The target is the bacterial addiction module toxin RelE.

Target sequence: MTYELAFDRRALKEWQKLGHTIREQFKKKLAERLENPRVPAARLHGHADRYKIKLRASGYRLVYQVIDEKVVLLVIAVGRRESSEVYQIADLR

Starting nanobody, numbered sequentially along the chain: QLQLVESGGGLVQPGGSLRLSCAASGFAFELYNMAWVRQPHGKGLEYIAQIIFLGNKTYYSDSVKGRFTISRDNAKNTLYLQMNSLKPEDTAMYYCAKSKGGSGFSIAYKGQGTQVTVSS

Predicted complex (target, then binder):
């Protein structure tokens, strides 16, 4: 079952600011997650339904939420930081 | 607000060419499979061309294969359909369609359409 991809309005703006190479790397990872969105190793601590995608070489992070009743994977936040800033921003959303 | 706006339709003689455009906004365009579908007057929707977001592979129905070319420009959030060697049976309302995310081709949304009429 393939999930529908959706973006928080603010996350869409963050996505649009990403460079081409970073977008292409996230596209590949998102295609995999849309087929199997609940990856235990990627689950955010303290969240039942939120997961991360890391681009290790570039330091980019993307946080998404799985909404099973709507069959939706919702991108909450995306950004570059070595700190946990993207996770803190996601918690406010 | 999610929008798909088709343009480029019109009246053309058999054997002629048209290029349709679809301006997309309100979603991460590059992350979706996109399609052109058409509806002849009084008939159902026909999937005619599809383009995959990952790798940009394309698929065509037998009725248009070799004559139509789907393409996309992710920097401009625009989908295209180049239509060559047009026939009267290509007369229809043409719609740009967005799939759900991932590898599927299920239509999640389509625009209001642009009319193509092929007649002498």
């Amino acid at each position: 079952m393939t999930y529908e991809l959706a973006f928080d309005r603010r996350a869409l703006k963050e996505w649009q600011k990403l460079g081409h190479t970073i977008r292409e790397q996230f596209k590949k990872k998102l295609a995999e997650r849309l087929e199997n969105p609940r990856v235990p190793a990627a689950r955010l601590h303290g969240h039942a339904d939120r997961y991360k995608i890391k681009l290790r070489a570039s330091g980019y992070r993307l946080v998404y939420q799985v909404i099973d009743e709507k069959v939706v994977l919702l991108v909450i936040a995306v950004g570059r930081r070595e700190s946990s800033e993207v996770y803190q921003i996601a918690d406010l959303r | 607000q999610l929008q798909l706006v088709e343009s480029g339709g019109g009246l053309v003689q058999p054997g002629g060419s048209l290029r349709l455009s679809c301006a997309a906004s309100g979603f991460a365009f590059e992350l979706y499979n996109m399609a052109w579908v058409r509806q002849p007057h009084g008939k159902g929707l026909e999937y005619i061309a599809q383009i995959i977001f990952l790798g940009n592979k394309t698929y065509y129905s037998d009725s248009v294969k070799g004559r139509f070319t789907i393409s996309r420009d992710n920097a401009k959030n625009t989908l295209y359909l180049q239509m060559n060697s047009l026939k009267p049976e290509d007369t229809a309302m043409y719609y740009c369609a967005k799939s759900k995310g991932g590898s599927g081709f299920s239509i999640a949304y389509k625009g209001q359409g642009t009319q193509v009429t092929v007649s002498s």

All structures and binding changes here are computational predictions, not experimental observations.

## Trial 1

L31I, K100E and G104L in the binder, compared with the starting design, produce looser predicted binding. Binder Leu31 originally rests against target Leu5, Phe7, Trp15 and Lys27, Lys100 against target Glu4, and Gly104 grazes target Thr2. Glu100 may repel Glu4, but the variant has no reliable placement and the mutations cannot be separated. The starting design remains the current lead.

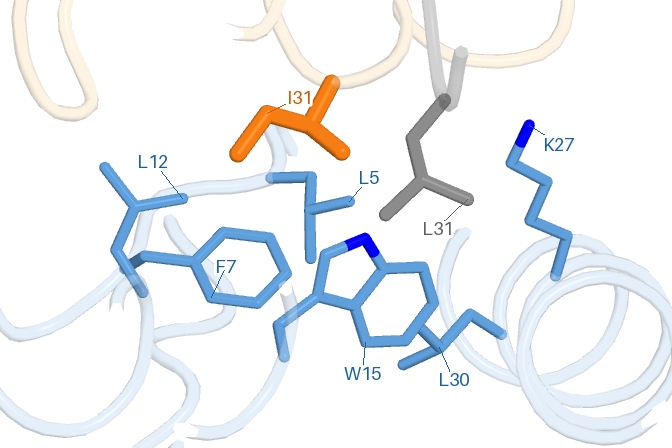
L31I near target Leu5, Phe7, Trp15 and Lys27, with the old side chain gray, the new one orange and target residues blue. Only one of the repeated predictions is pictured each time, with dashes for its possible hydrogen bonds; some don't hold up in repeat predictions, and the text doesn't count them.

## Trial 2

E30Q with F53W vs. the current lead: predicted weaker. Binder Glu30 hydrogen-bonds to target Trp15 and forms a salt bridge with Arg23, while binder Phe53 lies against target Lys27 and Ala31. The new contacts are uncertain, but neutral glutamine cannot keep the salt bridge, and tryptophan may crowd the helix. Neither is kept.

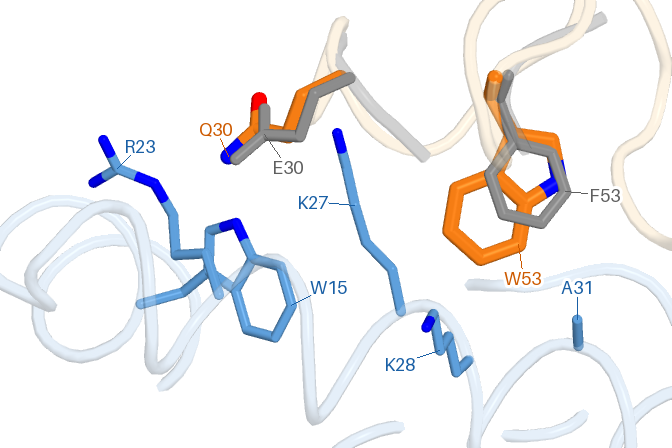
E30Q and F53W with target Trp15, Arg23, Lys27 and Ala31.

## Trial 3

Entry for L31M, binder against RelE: little predicted change from the current lead. Methionine retains target Leu5, Trp15 and Lys27 and exchanges Phe7 for Leu30, apparently an even hydrophobic trade. The binder keeps Leu31.

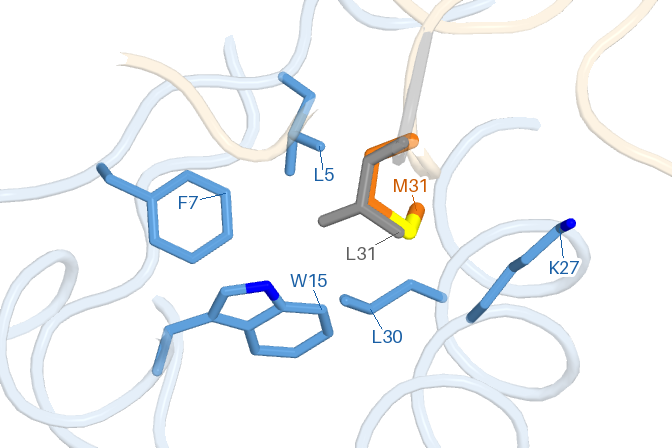
L31M among target Leu5, Phe7, Trp15, Lys27 and Leu30.

## Trial 4

For binding to the target, E30D, I52G and S103Y together are predicted to be harmful. They shorten the acid paired with target Arg23, remove a side chain with no steady target contact, and replace the serine hydrogen-bonded to target Glu35. Without a dependable model of the complex, the cause stays open. All are dropped.

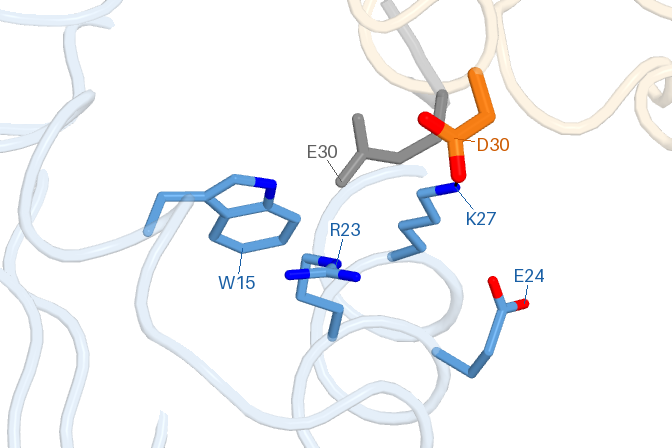
E30D beside target Trp15, Arg23 and Lys27.

## Trial 5

Should F53Y be adopted, the target is expected to be held about equally tightly. The ring keeps target Lys27 but loses Ala31, which binder Leu54 picks up, perhaps in compensation. The current lead stands.

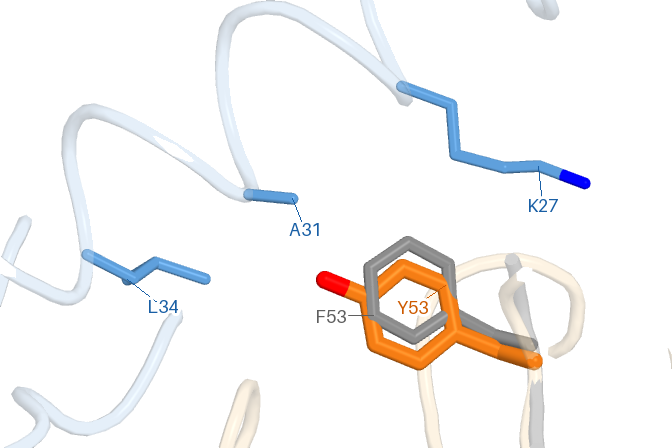
F53Y beside target Lys27, Ala31 and Leu34.

## Trial 6

For this binder, combining F53Y, G101A and G102F hinders predicted binding. Both glycines skim target Thr2, Tyr3 and Leu34, and the variant cannot be placed confidently. Since F53Y alone is neutral, suspicion falls on the glycine replacements, which may crowd or stiffen the loop. None carries forward.

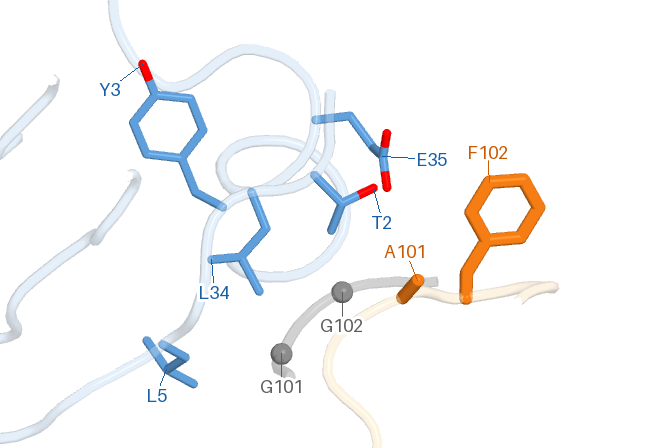
G101A and G102F laid onto the earlier design's pose, near target Thr2, Tyr3 and Leu34.

## Trial 7

L31M and G101Q, compared with the current lead, produce tighter predicted binding. Binder Met31 contacts target Leu5, Lys27 and Leu30. Where Gly101 hardly reached the target, Gln101 makes a backbone hydrogen bond with Glu4 and packs against Glu4, Leu5 and Leu34. Binder Leu54 gains target Ala31, while binder Tyr32 loses its packing against Leu5.

Since L31M alone is neutral, the gain probably comes from glutamine filling space beside the target strand. Both mutations carry forward.

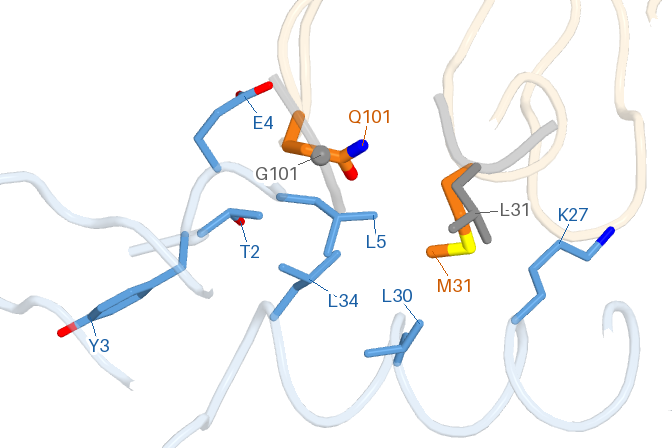
L31M and G101Q with target Glu4, Leu5, Lys27, Leu30 and Leu34.

## Trial 8

E30L with G102D vs. the current lead: predicted far weaker. Leucine can reproduce neither of binder Glu30's polar links to target Trp15 and Arg23, and aspartate adds charge where glycine only brushed target Thr2. Either could matter, as no trustworthy pose emerges. Both are dropped.

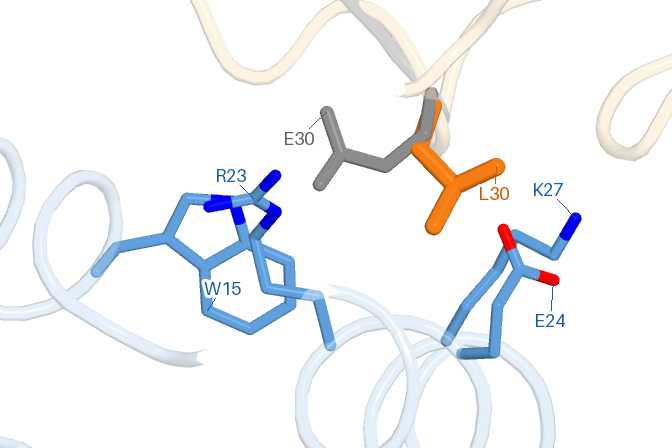
E30L laid onto the earlier design's pose, beside target Trp15, Arg23 and Lys27.

## Trial 9

Entry for M31E, binder against RelE: a large predicted regression from the current lead. Methionine sits among target Leu5, Lys27 and Leu30. Glutamate's placement is unresolved, but burying a charge in this mostly nonpolar site is probably costly, even with a lysine nearby. The binder keeps Met31.

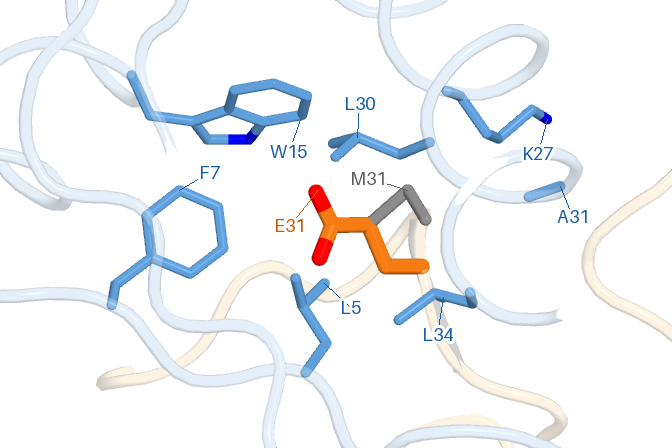
M31E laid onto the earlier design's pose, among target Leu5, Trp15, Lys27 and Leu30.

## Trial 10

For binding to the target, G26A with A28G is predicted to be very harmful. Binder Gly26 only grazes target Leu12, whereas binder Ala28 nestles against target Phe7 and Trp15. Losing that methyl group is a plausible cause, though the mutations are not separated and the new geometry is uncertain. Neither is kept.

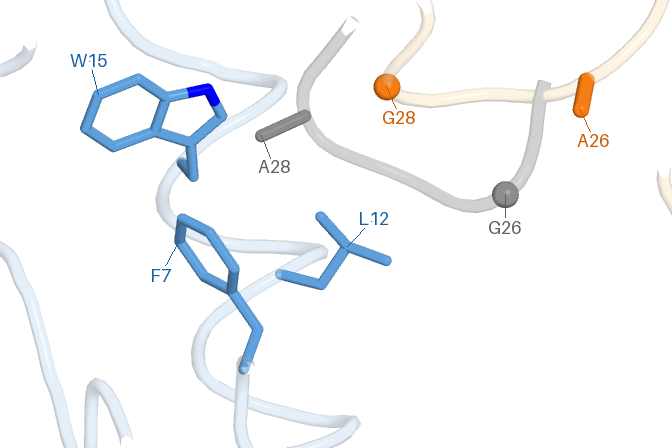
G26A and A28G near target Phe7, Leu12 and Trp15.

## Trial 11

Should G26W be adopted, the modelled hold on the target stays about the same. Even tryptophan only brushes target Leu12 and Gln16, suggesting that this position lies at the rim of the interface. The binder keeps Gly26.

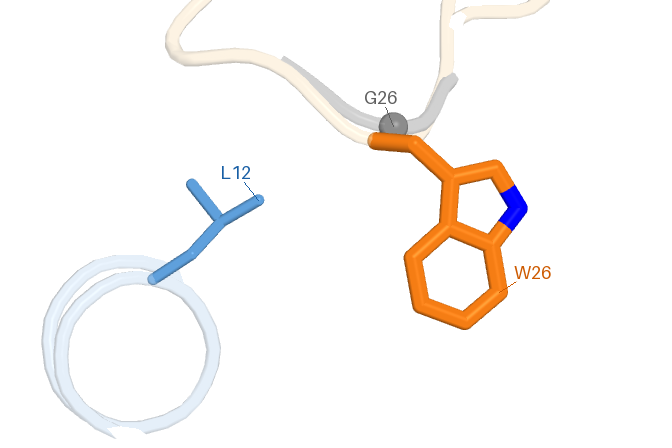
G26W near target Leu12.

## Trial 12

For this binder, combining E30L, Y32H and K98G greatly hinders predicted binding. E30L again removes the polar links to target Trp15 and Arg23. The others replace a tyrosine hydrogen-bonded to the backbone of target Leu5 and a lysine scarcely touching Glu4. No reliable pose results, and E30L is a recurring suspect but is not isolated. All are dropped.

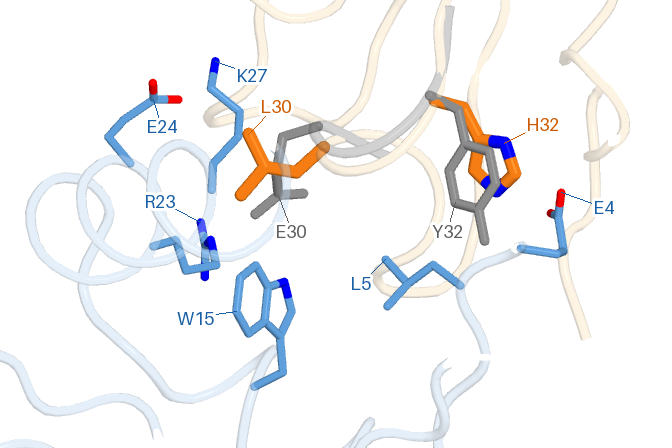
E30L and Y32H laid onto the earlier design's pose, with target Leu5, Trp15 and Arg23.

## Trial 13

Y32F, compared with the current lead, produces tighter predicted binding. Removing the hydroxyl gives up the hydrogen bond to the backbone of target Leu5, and the ring now packs against that residue. Nonpolar contact seems worth more here, perhaps because the hydroxyl is costly to strip of water. Y32F carries forward.

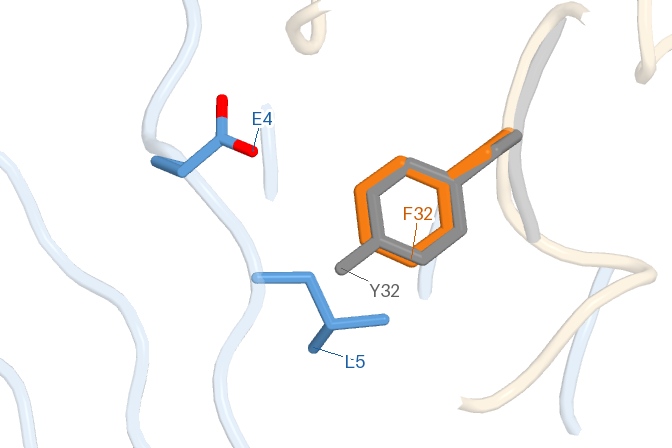
Y32F beside target Glu4 and Leu5.

## Trial 14

M31I with F53L vs. the current lead: predicted far weaker. Binder Met31 reaches target Leu5, Lys27 and Leu30, while binder Phe53 covers target Lys27 and Ala31 and makes a backbone hydrogen bond with Lys27. Both replacements remain hydrophobic, so shape may matter, although their contacts cannot be assigned. Neither is kept.

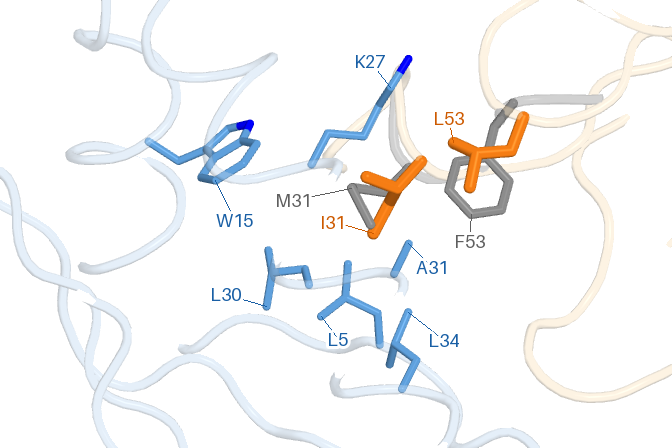
M31I and F53L laid onto the earlier design's pose, with target Leu5, Lys27, Leu30 and Ala31.

## Trial 15

Entry for M31W, binder against RelE: a large computed regression from the current lead. The variant finds no convincing pose. A rigid indole is probably too bulky for the space that flexible methionine fills among target Leu5, Lys27 and Leu30. Methionine stays.

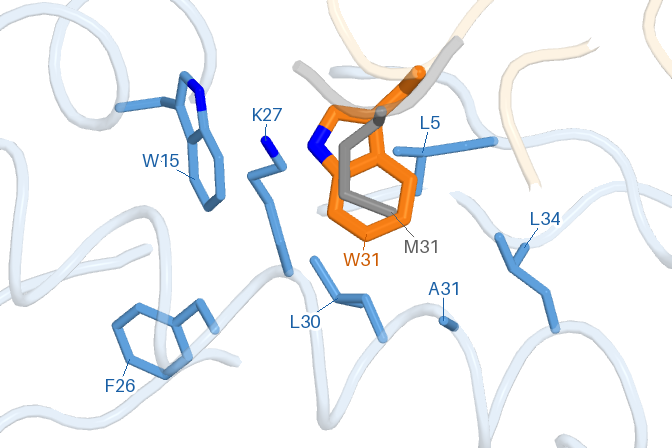
M31W among target Leu5, Trp15, Lys27 and Leu30.

## Trial 16

For binding to the target, E30D, F53Y and S103R together are predicted to be beneficial. Binder Asp30 keeps the hydrogen bond to target Trp15 and the salt bridge with Arg23, but stops packing against Arg23 and Lys27. Binder Tyr53 retains only packing against target Lys27. Binder Arg103, like the serine in the current lead, has no steady target contact.

Elsewhere, binder Met31 gains target Trp15, and binder Gln101 regains target Leu34. The interface may settle more snugly, but no single mutation can be credited. All three carry forward.

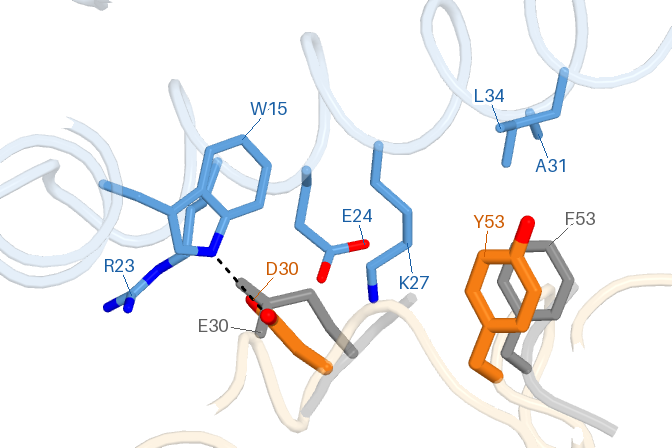
E30D and F53Y with target Trp15, Arg23, Lys27 and Ala31.

## Trial 17

Should Q101A be adopted, the target is expected to be held far more weakly. Alanine contacts only target Leu5, losing glutamine's backbone hydrogen bond with Glu4 and its packing against Glu4 and Leu34. This single mutation supports the inference that glutamine's reach matters. The binder keeps Gln101.

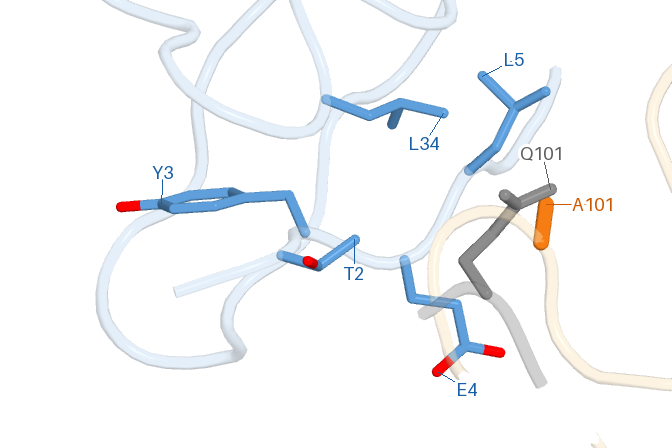
Q101A beside target Glu4, Leu5 and Leu34.

## Trial 18

For this binder, L54W greatly hinders predicted binding. Leucine lies against target Lys27 and Ala31, whereas tryptophan meets Lys28 instead, perhaps because it cannot fit the same spot. New contacts from binder Asp30 to target Lys27 and from binder Phe32 to target Leu5 do not make up the difference. Leucine stays.

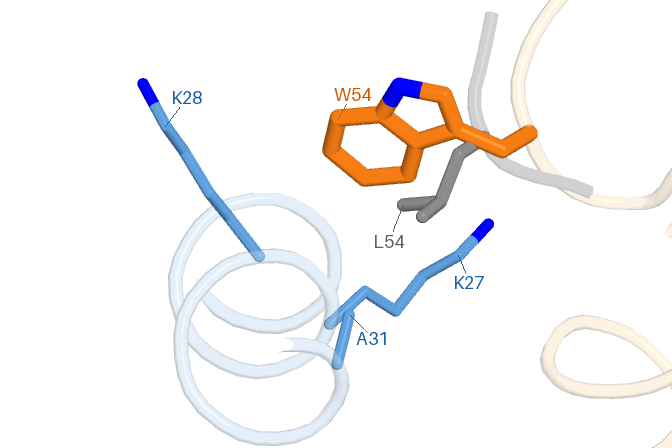
L54W beside target Lys27, Lys28 and Ala31.

## Final design

The best design comes from trial 16 and carries E30D, L31M, Y32F, F53Y, G101Q and S103R. It is predicted to bind far better than the start, with moderate confidence in the modelled interface.

Final sequence: QLQLVESGGGLVQPGGSLRLSCAASGFAFDMFNMAWVRQPHGKGLEYIAQIIYLGNKTYYSDSVKGRFTISRDNAKNTLYLQMNSLKPEDTAMYYCAKSKQGRGFSIAYKGQGTQVTVSS

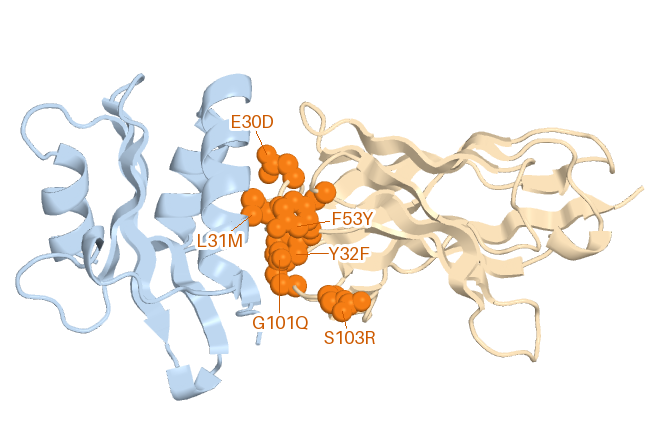
The final complex, with the target pale blue, the binder pale orange and side chains that differ from the start as orange spheres.

## What RelE wants from a binder

The predictions favor a hydrophobic center flanked by polar anchors. At binder position 31, they favor methionine against target Leu5, Trp15, Lys27 and Leu30, with leucine comparable in the starting design. One anchor is an acid at position 30, paired with target Trp15 and Arg23. The other is glutamine at 101, reaching target Glu4 and Leu34.

Around these, the models favor phenylalanine over tyrosine at 32, either ring at 53 against target Lys27, and leucine at 54 against target Lys27 and Ala31. Alanine at 28 appears useful against target Phe7 and Trp15, though its role, like that of the acid at 30, is inferred from combined mutations.

The predictions argue against glutamate or tryptophan at 31, tryptophan at 54 and shortening Gln101 to alanine, and more tentatively against removing the charge at 30 or the methyl group at 28.